Engineer: The target is the C-terminal domain of human glutathione S-transferase P: DQQEAALVDMVNDGVEDLRCKYISLIYTNYEAGKDDYVKALPGQLKPFETLLSQNQGGKTFIVGDQISFADYNLLDLLLIHEVLAPGCLDAFPLLSAYVGRLSARPKLKAFLASPEYVNLPI

The starting design is a 68-residue minibinder: MSKEELLKKADEIKKLIKENKLKKRYPKSIANFLQIFIEEYADLSSERFVNESLKFIKFVKKLVKENQ

How does it sit?

Analyst: All structures and outcomes here are computed predictions, not measurements, and real binding may differ. The binder's second helix supplies most of the interface. Its Phe33, Ile36 and Phe37 cover a largely hydrophobic patch around target Tyr72, Leu108 and Phe111. Binder Arg25 lies against the target's C-terminal loop, binder Ser29 hydrogen-bonds to target Asp76, and binder Glu40 pairs with target Arg105. The third helix adds contacts around target Phe69.

Engineer: Take that as the template, meaning the best design so far. What about Tyr26→Phe with Ile30→Leu in the second helix?

Analyst: Binder Tyr26 hydrogen-bonds to target Arg19, and Ile30 rests against target Asp76. Predicted affinity is higher, so this mutant becomes the template. Phe26 touches target Arg19 and Ile23 and makes a backbone hydrogen bond to target Tyr27, while Leu30 keeps the old contact. A less polar ring may suit this spot, though either mutation could be responsible.

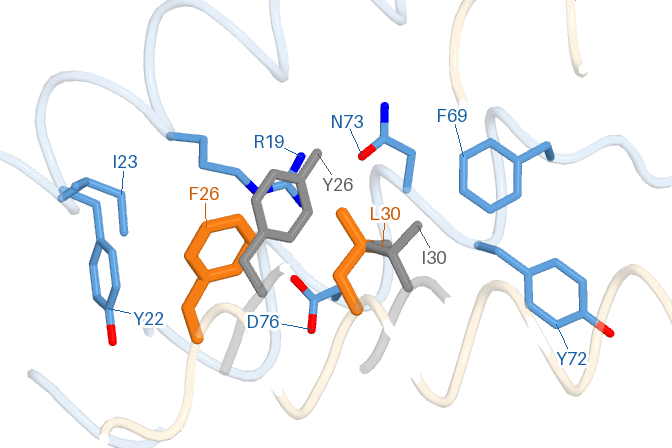
Tyr26→Phe and Ile30→Leu, with old side chains gray, new ones orange, and target residues including Arg19, Ile23 and Asp76 blue. In every panel, a dashed line is a polar contact in that particular model; the text counts only contacts that most of the models share.

Engineer: What do Leu22→Ile and Lys23→Phe do?

Analyst: These binder loop residues only graze target Tyr27 and Pro121, respectively. The pair is predicted to be neutral, and the template stays. Both replacements remain at the fringe, probably burying too little surface to matter.

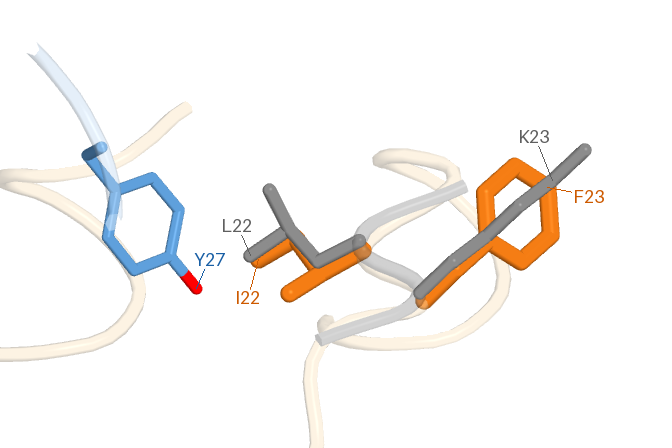
Leu22→Ile and Lys23→Phe with target Tyr27.

Engineer: And Lys24→Met with Tyr41→Gln?

Analyst: Binder Lys24, in the loop, touches target Ile26, Tyr27 and Ile122. Tyr41, in the second helix, meets target Ile67 and Tyr72 and hydrogen-bonds to target Arg105. The mutant is inferior by the score. Met24 retains only target Tyr27, and Gln41 hardly reaches target Ile67, suggesting that packing thins at both ends of the helix.

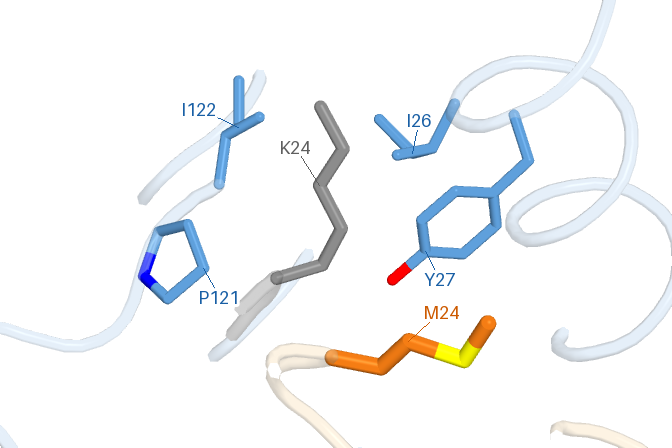
Lys24→Met with target Ile26, Tyr27 and Ile122.

Engineer: How about Lys23→Leu with Phe59→Trp?

Analyst: Binder Lys23 skims target Pro121, and Phe59, in the third helix, leans on target Ile23. Predicted affinity is lower. Leu23 stays peripheral, while Trp59 hydrogen-bonds to target Glu16 and touches target Arg19, Cys20 and Ile23. However, binder Lys24 and Arg25 both lose target Ile122, so fitting the larger ring may carry a cost elsewhere.

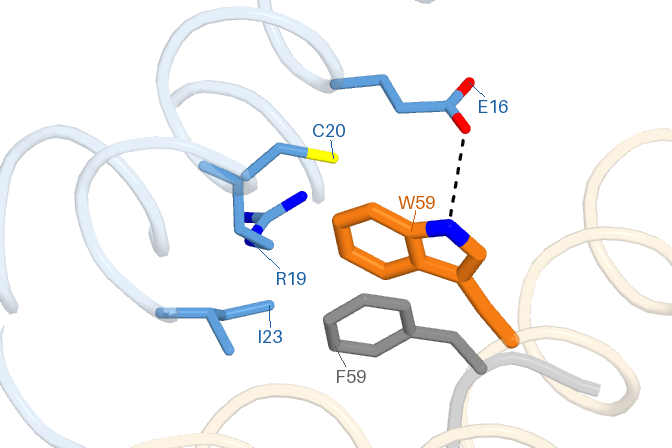
Phe59→Trp with target Glu16, Arg19, Cys20 and Ile23.

Engineer: What happens with Arg25→Tyr and Phe37→Ile?

Analyst: Binder Arg25 lies along target Ile80, Val83, Leu120 and Ile122 and hydrogen-bonds to the target backbone at Tyr117 and Leu120. Phe37 covers target Ser68, Phe69 and Tyr72. The pair is predicted to diminish binding greatly. The mutant cannot be placed reliably, so its contacts are unknown; losing either well-connected side chain could be the cause.

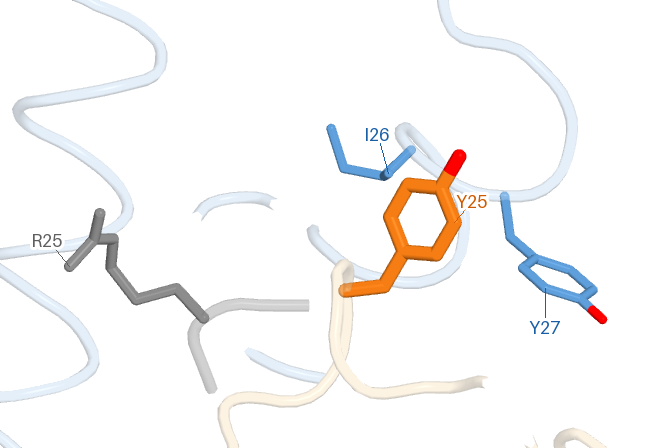
Arg25→Tyr with target Ile26 and Tyr27, the old binder overlaid on the new pose.

Engineer: And Ser29→Arg with Arg48→Ile?

Analyst: Binder Ser29 hydrogen-bonds to target Asp76, and Arg48, in the third helix, forms a salt bridge with target Asp9. This combination is predicted to be deleterious. Arg29 gains a salt bridge to target Asp76, but Ile48 has almost no contact, and the binder shifts. The long arginine may crowd a site sized for serine, or the lost charge pair may matter more.

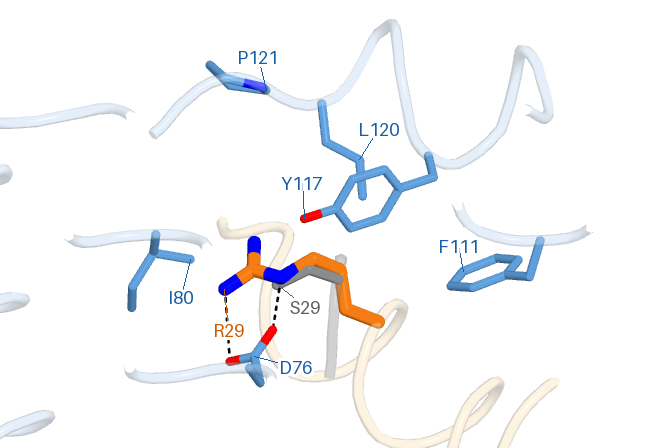
Ser29→Arg with target Asp76, Tyr117 and Leu120.

Engineer: What about Arg25→Met with Phe49→Ile?

Analyst: Binder Arg25 holds the target's C-terminal backbone, while Phe49, in the third helix, touches target Phe69. Predicted affinity is far lower. The binder moves, Met25 settles against target Ile26 and Tyr27, and Ile49 has no lasting contact. Methionine cannot supply arginine's side-chain hydrogen bonds, which plausibly contributes.

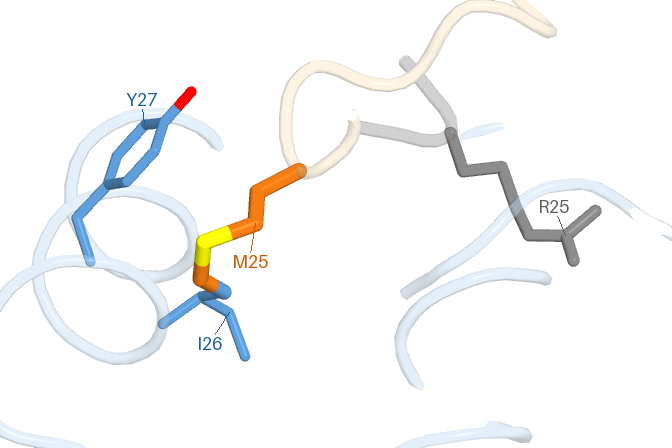
Arg25→Met with target Ile26 and Tyr27, the old binder overlaid on the new pose.

Engineer: How does Arg25→Tyr fare alongside Phe33→Met?

Analyst: Binder Arg25 has those same contacts, and Phe33 sits among target Tyr72, Leu75, Asp76, Leu79, Leu108, Phe111 and Leu112. This mutant is far inferior by the score. In a shifted pose, Tyr25 meets target Ile26, Tyr27 and Ile122, and Met33 misses target Leu79, Phe111 and Leu112. A flexible chain probably fills the pocket less well than a ring, though the two effects cannot be separated.

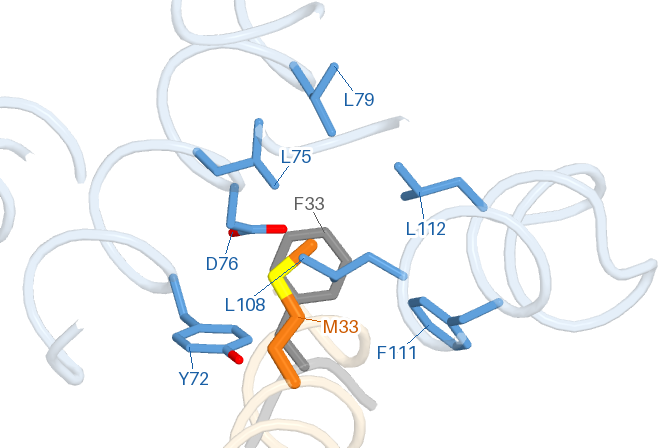
Phe33→Met with target Tyr72, Leu79, Leu108 and Phe111.

Engineer: And Phe26→Val with Asn32→Asp?

Analyst: Binder Phe26 contacts target Arg19, Ile23 and Tyr27, and Asn32, further along the helix, rests on target Phe111. Predicted affinity is slightly lower. Val26 touches target Arg19, Tyr22 and Ile23, and Asp32 keeps its partner. Binder Arg25 loses its hydrogen bond to target Tyr117, so the neighbourhood may loosen a little.

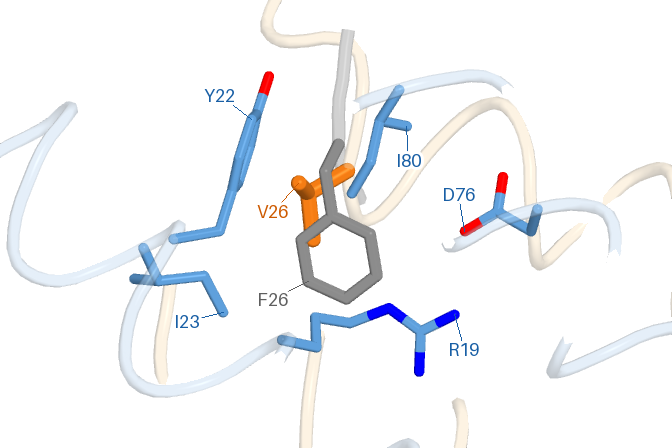
Phe26→Val with target Arg19, Tyr22 and Ile23.

Engineer: What do Leu34→Ala and Phe59→Ile do?

Analyst: Binder Leu34, in the second helix, touches target Phe69, and Phe59 touches target Ile23. Together the mutations are predicted to boost binding, and both enter the template. Ala34 has no persistent contact, Ile59 meets target Glu16, and binder Phe26 and Leu30 gain packing against target Tyr27 and Arg19, respectively. Smaller side chains may let the helices settle more comfortably.

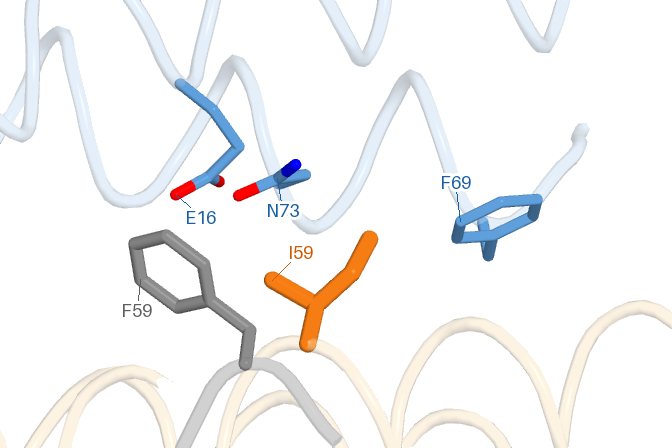
Phe59→Ile with target Glu16, Phe69 and Asn73, the old binder overlaid on the new pose.

Engineer: How about Arg25→Glu with Ile36→Tyr?

Analyst: Binder Arg25 still bonds to the target's C-terminal backbone, and Ile36 nestles against target Lys107, Leu108 and Phe111. The pair is predicted to be strongly deleterious. No dependable arrangement emerges. Glutamate cannot donate hydrogen bonds to backbone carbonyls, and tyrosine may be too bulky, but both explanations are conjecture.

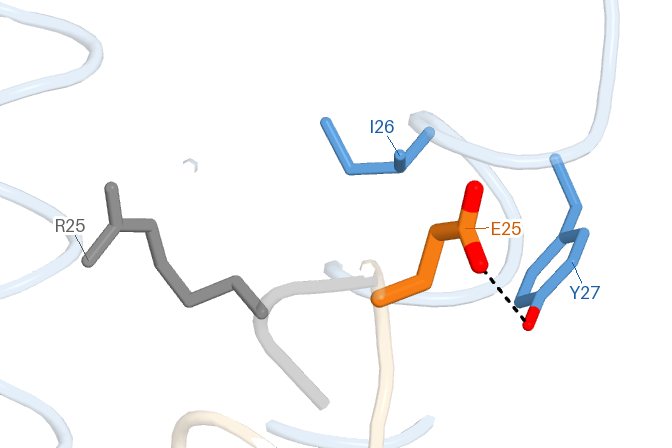
Arg25→Glu with target Ile26 and Tyr27, the old binder overlaid on the new pose.

Engineer: And Leu30→Tyr with Phe33→Val?

Analyst: Binder Leu30 touches target Arg19 and Asp76, and Phe33 fills the leucine-lined pocket. Predicted affinity is much lower. Tyr30 adds target Tyr72, but Val33 reaches only target Tyr72 and Phe111, losing every leucine. An underfilled pocket seems likely, as with methionine, although the larger Tyr30 may also interfere.

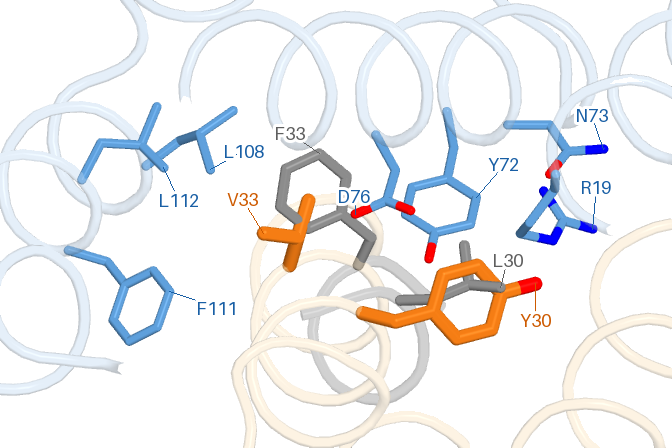
Leu30→Tyr and Phe33→Val with target Arg19, Tyr72, Asp76 and Phe111.

Engineer: What happens with Lys24→Ile and Phe56→Tyr?

Analyst: Binder Lys24 lies against target Ile26 and Tyr27, and Phe56, in the third helix, against target Phe69, Tyr72 and Asn73. By the score, the mutant is far inferior. Ile24 keeps its partners and adds target Ile122, whereas Tyr56 relocates to target Glu16, Arg19 and Ile23. The original site may have no room for a hydroxyl.

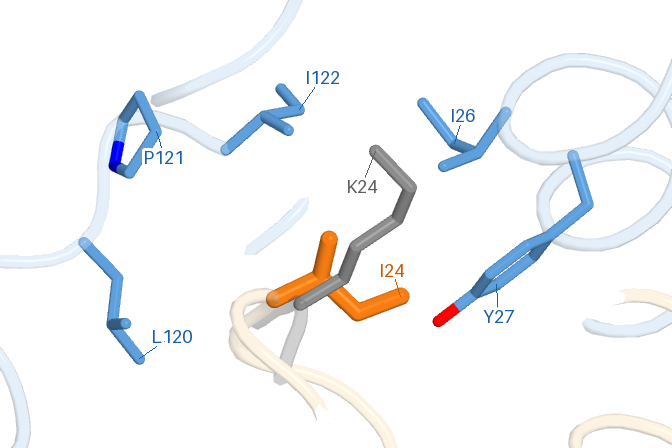
Lys24→Ile with target Ile26, Tyr27 and Ile122.

Engineer: What about Lys15→Gln with Pro27→Val?

Analyst: Binder Lys15, in the first helix, has no stable target contact, and Pro27, early in the second, just brushes target Tyr27. The pair is predicted to be beneficial and joins the template. Neither new residue engages the target steadily, so direct contacts do not explain the gain. Binder Lys24 and Arg25 add hydrogen bonds to the target backbone at Ile122 and Val118, perhaps because removing proline lets the local backbone adjust.

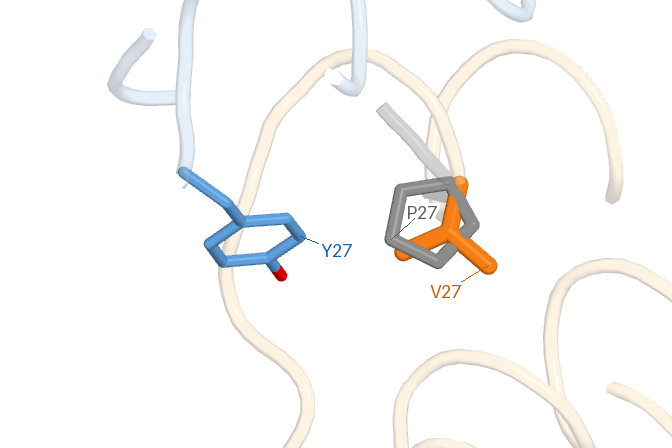
Pro27→Val with target Tyr27.

Engineer: And Arg25→Met with Glu39→Trp?

Analyst: Binder Arg25 now bonds to the target backbone at Tyr117, Val118 and Leu120, and Glu39, late in the second helix, touches target Lys107. These mutations are predicted to diminish binding sharply. The binder's placement is too uncertain to assign contacts. Losing those hydrogen bonds and an acid beside a lysine could both contribute.

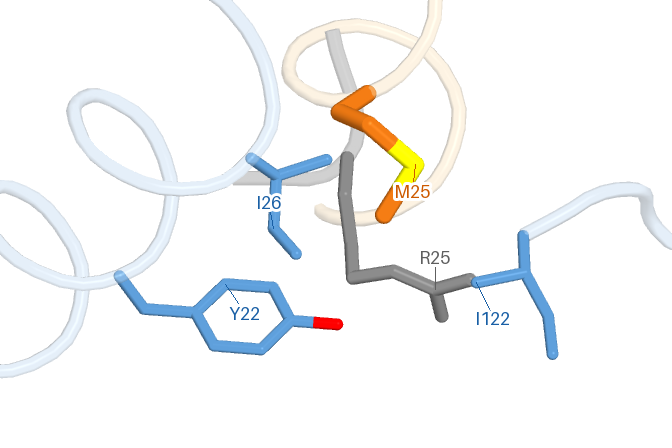
Arg25→Met with target Tyr22, Ile26 and Ile122, the old binder overlaid on the new pose.

Engineer: What if Arg25→Met comes with Phe26→Thr?

Analyst: Binder Arg25 also rests on target Ile80, Val83 and Leu120, and Phe26 on target Tyr22, Ile23 and Tyr27. Predicted affinity is lower. Met25 preserves that packing without the side-chain hydrogen bonds, and Thr26 loses target Tyr27. This suggests that packing alone does not replace arginine, although threonine may share the blame.

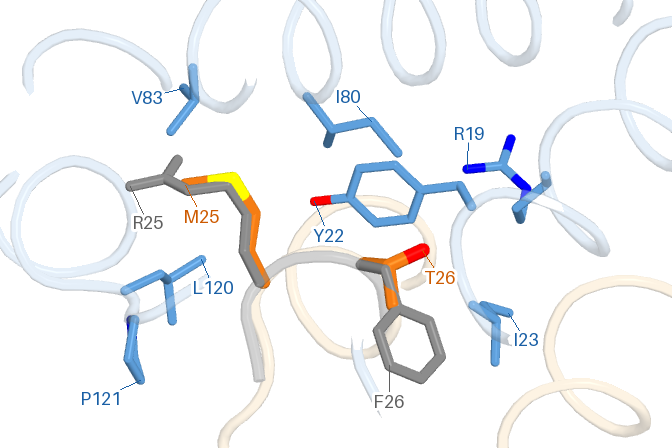
Arg25→Met and Phe26→Thr with target Tyr22, Ile23, Ile80 and Leu120.

Engineer: How about Leu30→Gln with Asn32→Glu?

Analyst: Binder Leu30 contacts target Arg19, Asn73 and Asp76, and Asn32 contacts target Phe111. Predicted affinity is about the same, so the template stands. Gln30 hydrogen-bonds to target Glu16 and Asn73, while Glu32 keeps its packing but approaches the like charge of target Glu116. Attraction and repulsion might cancel, or both might be minor.

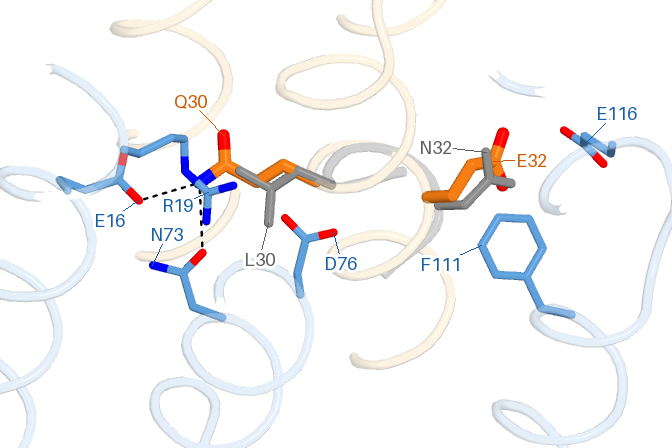
Leu30→Gln and Asn32→Glu with target Glu16, Asn73, Phe111 and Glu116.

Engineer: And Leu30→Gln with Val50→Ile?

Analyst: Binder Leu30 starts as before, and Val50, in the third helix, has no regular target partner. This is also predicted to be neutral and is not kept. Gln30 forms the same hydrogen bonds, and Ile50 stays off the interface. With no gain even without Glu32, those bonds probably just repay the cost of taking glutamine out of water.

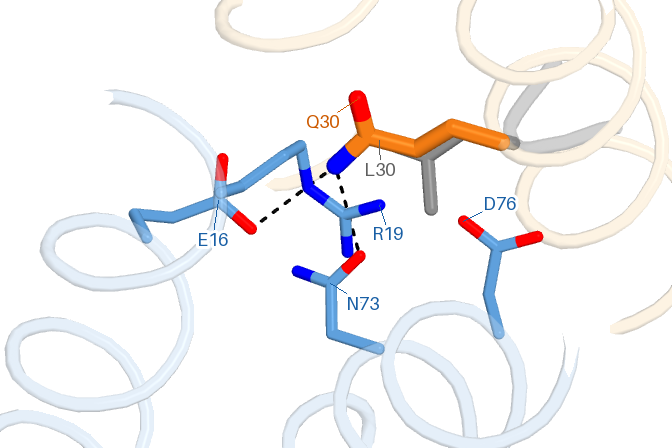
Leu30→Gln with target Glu16, Arg19, Asn73 and Asp76.

Engineer: Which design is best overall?

Analyst: The template carrying Lys15→Gln, Tyr26→Phe, Pro27→Val, Ile30→Leu, Leu34→Ala and Phe59→Ile is far superior to the start by the score, with a confidently predicted interface. Its sequence is: MSKEELLKKADEIKQLIKENKLKKRFVKSLANFAQIFIEEYADLSSERFVNESLKFIKIVKKLVKENQ

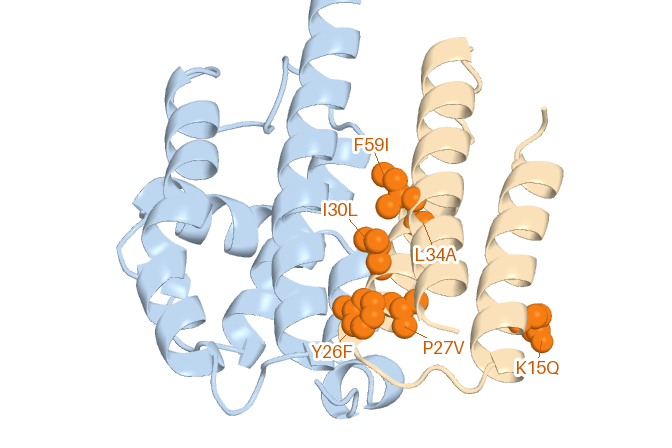
The final complex, with the target pale blue, the binder pale orange and side chains that differ from the start as orange spheres.

Engineer: What does this target want from a binder?

Analyst: The predictions favor a helix presenting Phe33 to the target's leucine-lined pocket, flanked by binder Ile36 and Phe37, with Phe56 alongside. They also favor binder Arg25, whose long chain covers hydrophobic surface while its tip bonds to the target's C-terminal backbone. Binder Lys24 and Phe26 cover the area around target Tyr27, and binder Ser29 and Glu40 supply polar partners for target Asp76 and Arg105.

On the binder, leucine or glutamine suits position 30, and the preferred combinations include valine at 27, alanine at 34 and isoleucine at 59. The predictions disfavor replacing Arg25, shrinking Phe33, adding a hydroxyl at 56, or enlarging 29 or 59. Because the mutations come in pairs, each preference is an inference, best supported for Arg25 and Phe33.